# Editing a minibinder against a halobacterial DUF1330 protein

The target is a DUF1330 domain-containing protein from Halobacteria.

Target sequence: MTNEPNPDSIVRRKLLKAGAVIAGALGMLPSATASGRENETQTNETTQSEPAQSQKGYVIAVDGITDRDRFMNEYFPVAAETTVAHDGEALVISFDPTVLDGEWGHDLTVALEFPSVRAAKEWYADDALQEVREIRHETTAYSNLIVTSQYSPEDRA

Starting binder sequence: MKYTSDGYEVIYESKSKALRQYIAFIFLMAFPQYAGRFQIKGTKIIIRFDNKEELKEVFEKFVDFLENNYEKFSEESREELEEFLELMEEKLEK

Every structure and binding outcome here is predicted by computer, not measured.

## p.Leu28Ile

In the binder's first helix, p.Leu28Ile is predicted to be harmful. Leu28 grazes the target's Ile93 and Phe95, whereas the variant cannot be placed reliably. Isoleucine branches close to the backbone and may suit the helix less well.

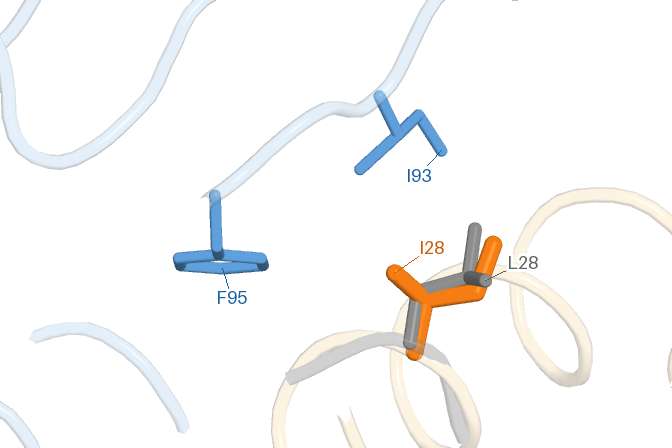
p.Leu28Ile overlaid on the earlier pose near Ile93 and Phe95, with the old side chain gray, the new one orange and target residues blue. In every panel, a dashed line is a polar contact in that particular model; only those that persist from model to model count as bonds in the text.

## p.Ala30Asn

Also in helix 1, p.Ala30Asn is predicted to be helpful and joins the running best. Ala30 makes no consistent contact, while the longer, polar asparagine just reaches the target's Arg68 and Met72. So light a touch hardly explains the gain.

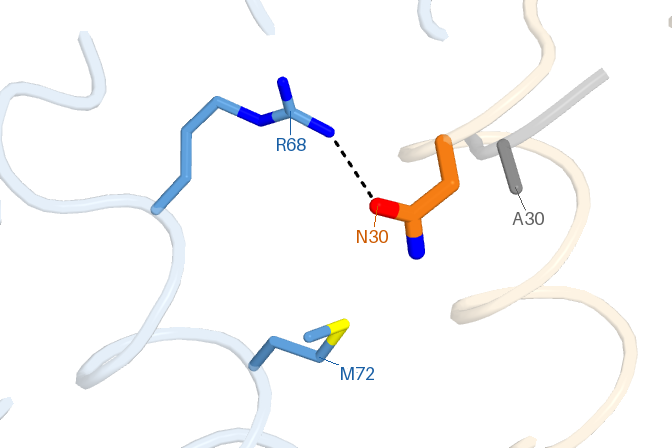
p.Ala30Asn beside target Arg68 and Met72.

## p.Ala18Met and p.Ser74Arg

Pairing p.Ala18Met in helix 1 with p.Ser74Arg in a loop is predicted to be harmful. Ala18 rests against the target's Val84, and Ser74 has no regular partner. The variant has no dependable placement, leaving either longer side chain a suspect.

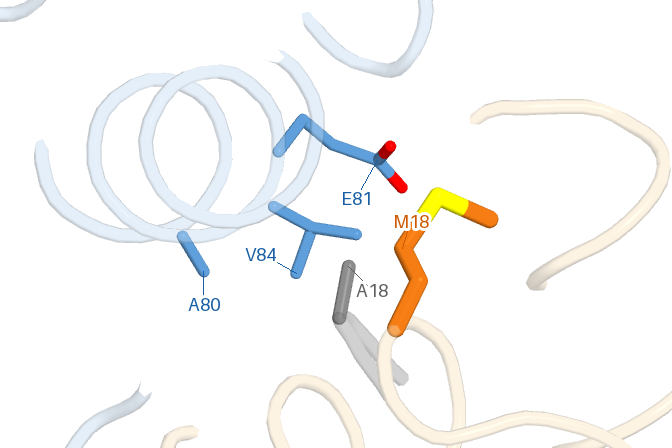
p.Ala18Met overlaid on the earlier pose near target Ala80, Glu81 and Val84.

## p.Glu71Tyr and p.Arg78Val

The prediction for p.Glu71Tyr in helix 2 with p.Arg78Val in helix 3 is harmful. Glu71 only brushes the target's Gly27, and Arg78 makes no lasting contact. Both charges disappear and the docking becomes uncertain, for reasons these sparse contacts don't reveal.

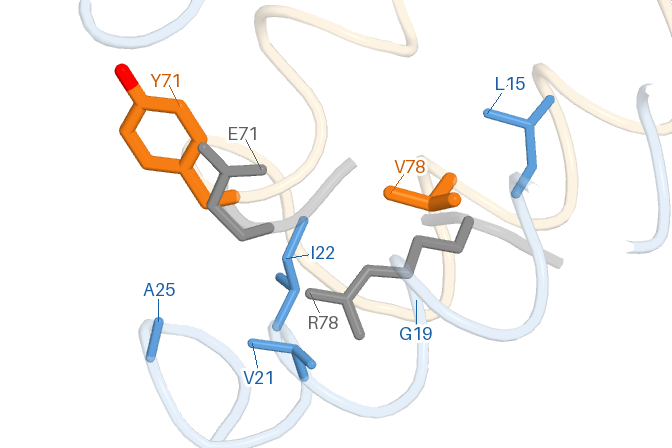
p.Glu71Tyr and p.Arg78Val with target Leu15, Val21, Ile22 and Ala25.

## p.Ala18Arg and p.Asn69Lys

Together, p.Ala18Arg and p.Asn69Lys are predicted to be very harmful. Ala18 sits against the target's Val84, and Asn69, in helix 2, hydrogen-bonds to the target's Asn73. No reliable complex emerges, perhaps because long, charged side chains suit these close contacts poorly.

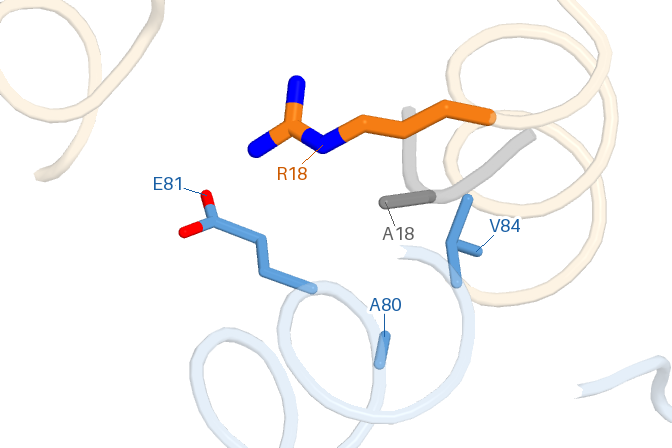
p.Ala18Arg near target Ala80, Glu81 and Val84.

## p.Gln21Leu

On its own, p.Gln21Leu in helix 1 is predicted to be very helpful, and it is carried forward. Glutamine touches the target's Ala90 and hydrogen-bonds to its backbone. Leucine gives up that bond but nestles against the target's Phe76, Ala80 and Ala90. Covering this nonpolar patch is apparently worth more than the hydrogen bond.

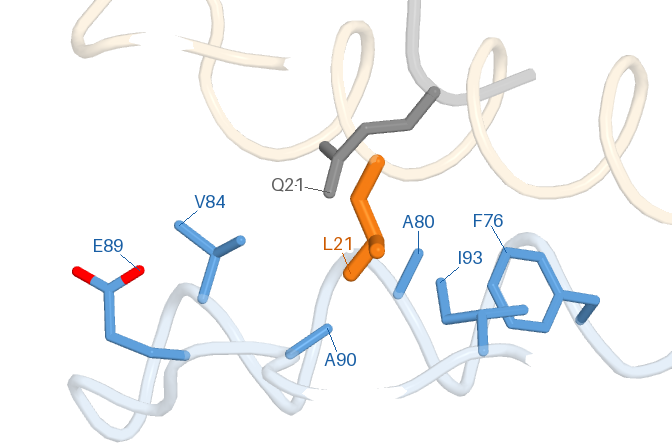
p.Gln21Leu among target Phe76, Ala80, Val84 and Ala90.

## p.Ala18Phe and p.Phe65Leu

The combination of p.Ala18Phe with p.Phe65Leu in helix 2 is predicted to be helpful, and both edits stay. Where Ala18 meets the target's Glu81 and Val84, the broad ring covers Pro77, Ala80 and Glu81. Leu65 keeps the target's Met72 but lets go of Asn73. Binder Tyr22 and Phe25 lose target Pro77 and Met72, respectively. The new ring may compensate, though the credit cannot be divided.

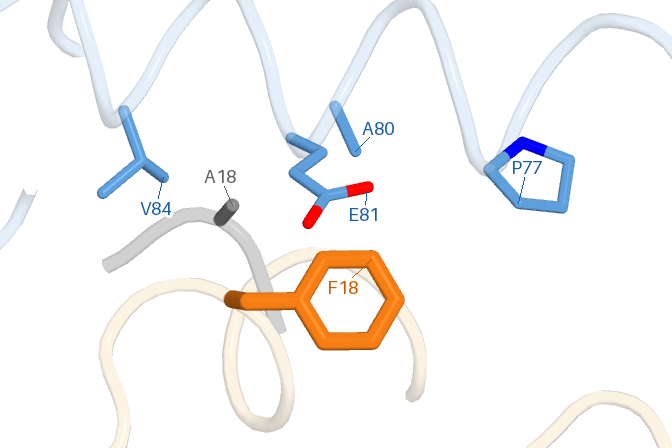
p.Ala18Phe against target Pro77, Ala80 and Glu81.

## p.Met29Val and p.Glu86Ile

A variant with p.Met29Val in helix 1 and p.Glu86Ile in helix 3 is predicted to be harmful. Valine retains the target's Met72 and Phe95 and a backbone hydrogen bond to Arg68, but no longer lies against Arg68. Ile86 meets the target's Val11, as glutamate does. Binder Phe18 loses target Pro77, and binder Phe25 trades Leu108 for Met72. Methionine's reach may be what is missing.

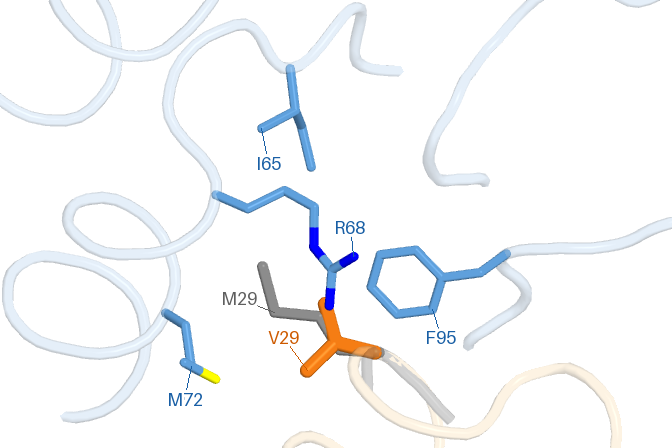
p.Met29Val near target Arg68, Met72 and Phe95.

## p.Tyr22His and p.Phe25Leu

Two helix 1 edits, p.Tyr22His and p.Phe25Leu, are predicted to be very harmful together. Tyr22 leans on the target's Phe76, while Phe25 sits among its Phe71, Phe76, Ile93, Phe95 and Leu108. The variant finds no convincing position, plausibly because smaller side chains underfill this hydrophobic site.

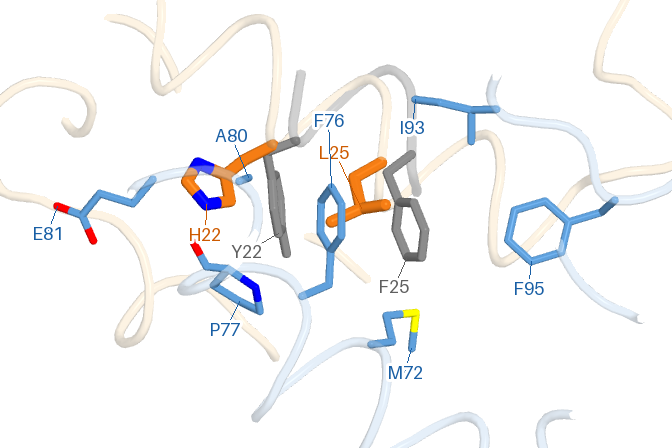
p.Tyr22His and p.Phe25Leu overlaid on the earlier pose near target Phe76, Ile93 and Phe95.

## p.Leu65Val and p.Leu85Met

Combining p.Leu65Val with p.Leu85Met in helix 3 is predicted to be helpful, and this variant becomes the running best. The smaller Val65 still reaches the target's Met72. Leu85 touches only the target's Val11, whereas flexible methionine spans Val11 and Leu15. Binder Glu89 also gains Val11, while binder Glu82 loses Leu15. Better coverage of this nonpolar stretch may account for the gain.

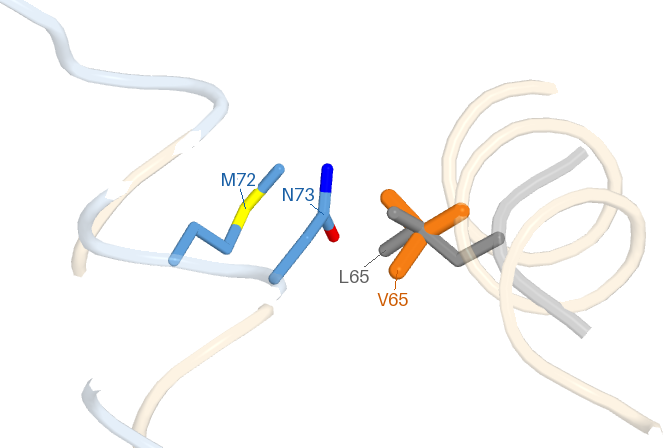
p.Leu65Val beside target Met72 and Asn73.

## p.Phe18Ala and p.Ser74Pro

Making p.Phe18Ala alongside p.Ser74Pro is predicted to be very harmful. In the running best, Phe18 contacts the target's Leu26, Gly27, Pro77, Ala80 and Glu81; alanine keeps only Glu81. Ser74 hydrogen-bonds to the target's Leu26 backbone and touches Met28. Proline, which has no backbone NH to donate, merely skims Glu81. The binder shifts and loses contacts with target Ile10, Val11 and Lys14, and either edit could be responsible.

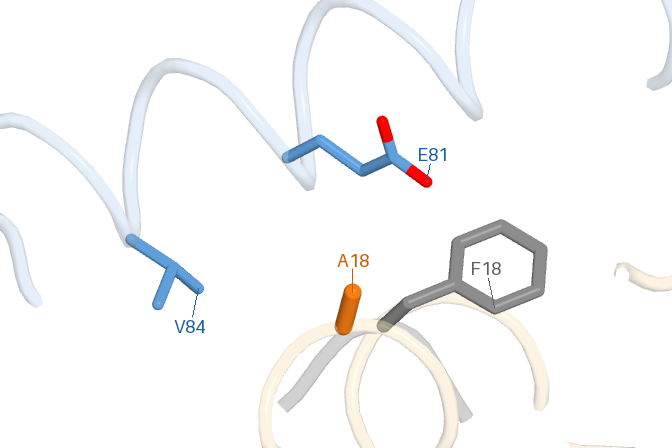
p.Phe18Ala near target Glu81 and Val84, with the old binder overlaid on the new pose.

## p.Phe25Tyr and p.Lys72Val

The pair p.Phe25Tyr and p.Lys72Val is predicted to be very harmful. Phe25 occupies the target's hydrophobic site around Phe76, and Lys72, in helix 2, forms backbone hydrogen bonds with target Ala25 and Leu26. The variant's placement is unreliable. Burying a hydroxyl could be costly, and valine could disturb the backbone pairing.

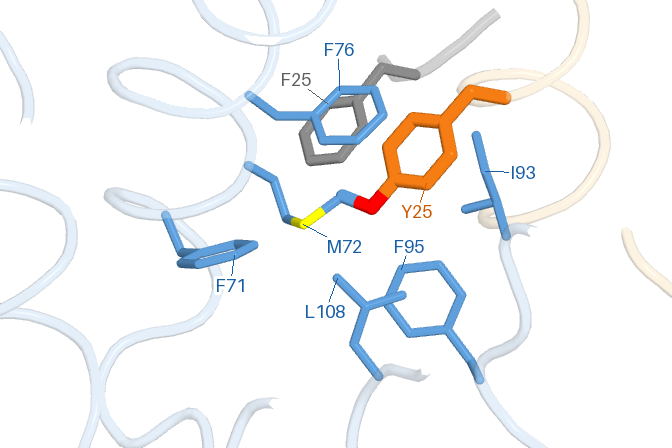
p.Phe25Tyr among target Phe71, Met72, Phe76, Ile93, Phe95 and Leu108.

## p.Tyr22Phe and p.Glu93Pro

With p.Tyr22Phe and p.Glu93Pro, the predicted effect is very harmful. Phe22 keeps the target's Phe76 and adds Pro77, while Pro93 loses glutamate's faint touch on the target's Asn6. The binder moves, and its Glu86 and Glu89 lose target Val11, with Glu89's hydrogen bond to Ser9 also gone. Proline may be unsettling the end of helix 3.

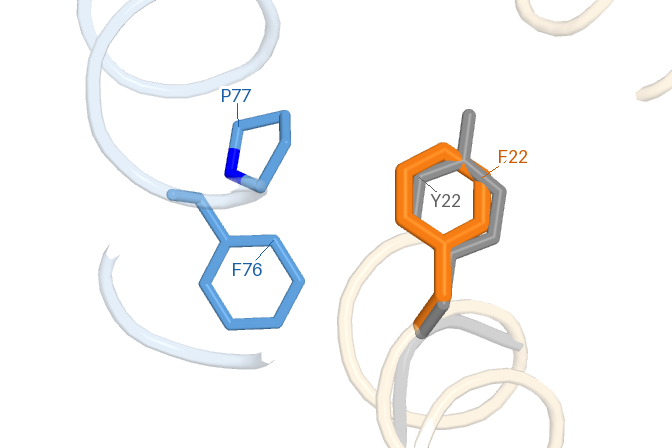
p.Tyr22Phe near target Phe76 and Pro77, with the old binder overlaid on the new pose.

## p.Val65Glu and p.Glu67Trp

In helix 2, p.Val65Glu with p.Glu67Trp is predicted to be harmful. Glu65 still meets the target's Met72 but puts a charge beside it. Trp67 lies against the target's Lys14 without glutamate's salt bridge. The pose changes: binder Asn69 no longer rests on target Asn73, while binder Lys17 and Glu82 gain target Glu89 and Leu15. Either change in charge could matter.

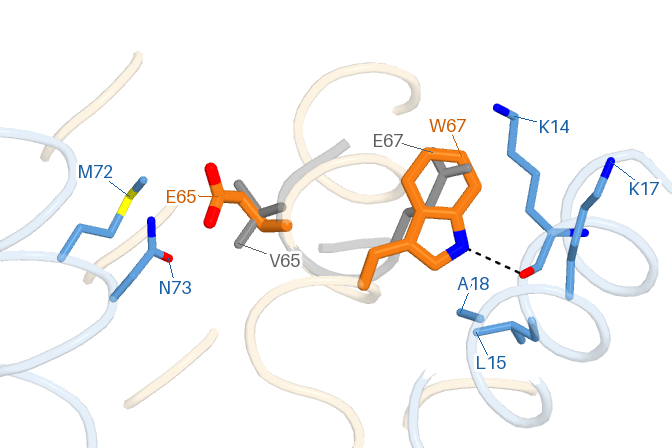
p.Val65Glu and p.Glu67Trp with target Lys14, Met72 and Asn73.

## p.Pro32Lys and p.Ser74Trp

The loop edits p.Pro32Lys and p.Ser74Trp are predicted to be very harmful as a pair. Lys32 preserves proline's contacts with the target's Phe95 and Asp96. Trp74 loses serine's hold on target Leu26 and Met28, only grazing Leu29 and Glu81, and the binder shifts. The large ring may not fit where the backbones meet.

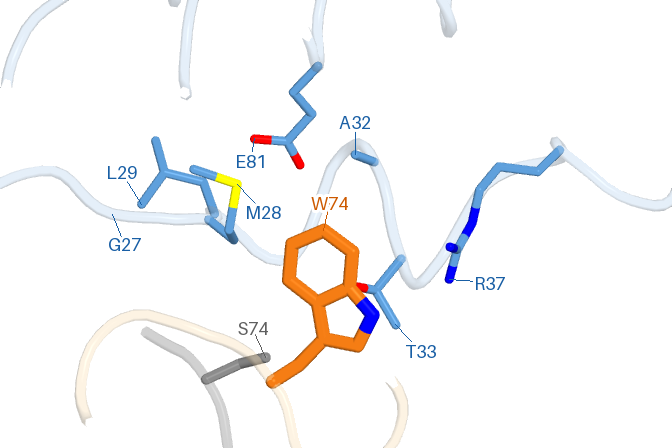
p.Ser74Trp near target Met28, Leu29 and Glu81.

## p.Phe73Arg

A lone loop edit, p.Phe73Arg, is predicted to be very harmful. Phenylalanine lies against the target's Leu26; arginine instead touches its Pro77 and hydrogen-bonds to its Asn73 backbone. The binder repositions, and helix 2 loses contacts with target Val11, Lys14 and Leu15. The new bond seems a poor substitute for the nonpolar contact.

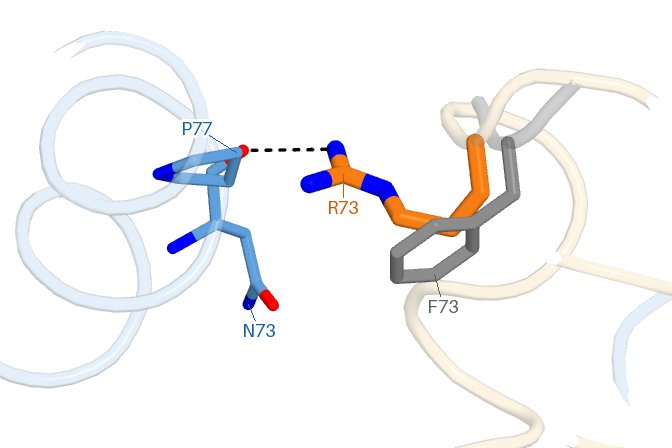
p.Phe73Arg near target Asn73 and Pro77, with the old binder overlaid on the new pose.

## p.Phe25Val and p.Glu71Met

Introducing p.Phe25Val with p.Glu71Met is predicted to be very harmful. Valine holds the target's Phe76 and Ile93 but loses Phe71, Met72, Phe95 and Leu108. Met71 replaces glutamate's glancing contacts with firmer ones to target Gly19 and Ile22. Binder Met29 picks up Phe71, and binder Phe18 loses Pro77. The underfilled hydrophobic site is the likelier cause.

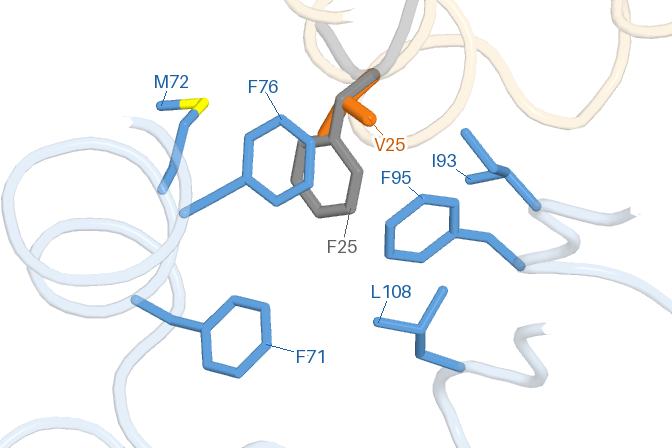
p.Phe25Val among target Phe71, Met72, Phe76, Ile93, Phe95 and Leu108.

## p.Tyr70Val and p.Met85Ile

Jointly, p.Tyr70Val in helix 2 and p.Met85Ile are predicted to be very harmful. Both original side chains touch the target's Leu15, and Met85 also reaches Val11. Neither shorter replacement keeps a stable contact. The binder slides and loses contacts with target Ile10, Val11 and Lys14, suggesting that reach matters here.

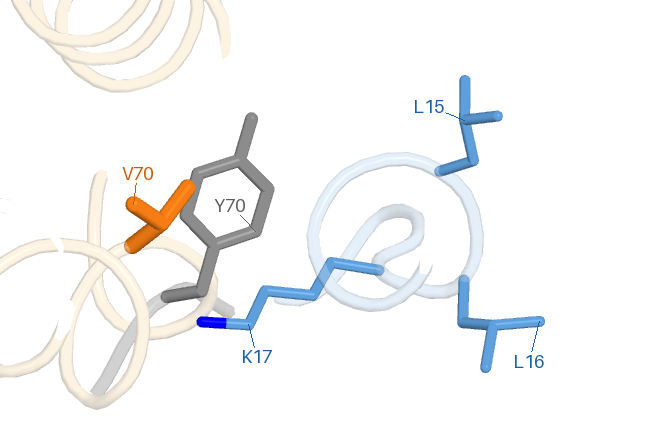
p.Tyr70Val near target Leu15, Leu16 and Lys17.

## What this target wants

The overall best design carries p.Ala18Phe, p.Gln21Leu, p.Ala30Asn, p.Phe65Val and p.Leu85Met. It is predicted to bind much better than the start, with a confidently modelled interface.

Final binder sequence: MKYTSDGYEVIYESKSKFLRLYIAFIFLMNFPQYAGRFQIKGTKIIIRFDNKEELKEVFEKFVDVLENNYEKFSEESREELEEFMELMEEKLEK

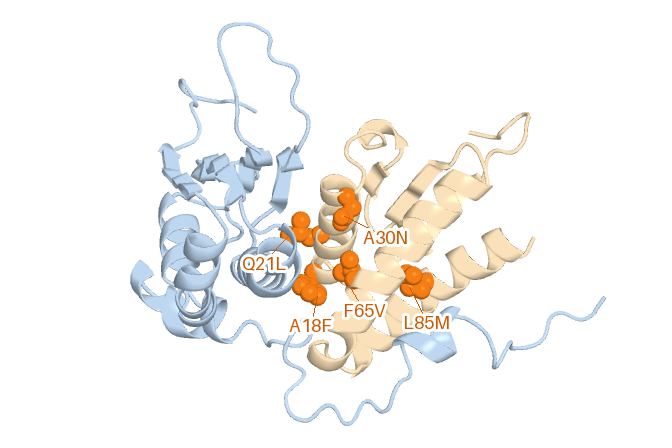
The final complex, with the target pale blue, the binder pale orange and side chains that differ from the start as orange spheres.

The predictions favor a nonpolar face on binder helix 1. Phe25 fills the target site formed by Phe71, Met72, Phe76, Ile93, Phe95 and Leu108, flanked by the binder's Tyr22, Leu28 and Met29. Leucine at binder position 21, against target Phe76 and Ala80, is the clearest single gain, and a broad ring at 18 extends that face. Asparagine is favored at 30, for unclear reasons.

They also favor holding the target's N-terminal region. Binder Phe59, Tyr70 and Met85 supply long nonpolar surfaces for target Ile10, Val11 and Leu15, while binder Glu67 pairs with Lys14 and binder Glu89 bonds to Ser9. The binder's Lys72, Phe73 and small Ser74 secure target Leu26. Between the two regions, binder Val65 suffices against Met72, and Asn69 bonds to target Asn73.

In the binder, the predictions argue against isoleucine at 28 and arginine at 73. More tentatively, since these edits come in pairs, they disfavor replacing Phe25, shortening positions 29, 70 or 85, removing the charge at 67, and putting proline or bulk at 74.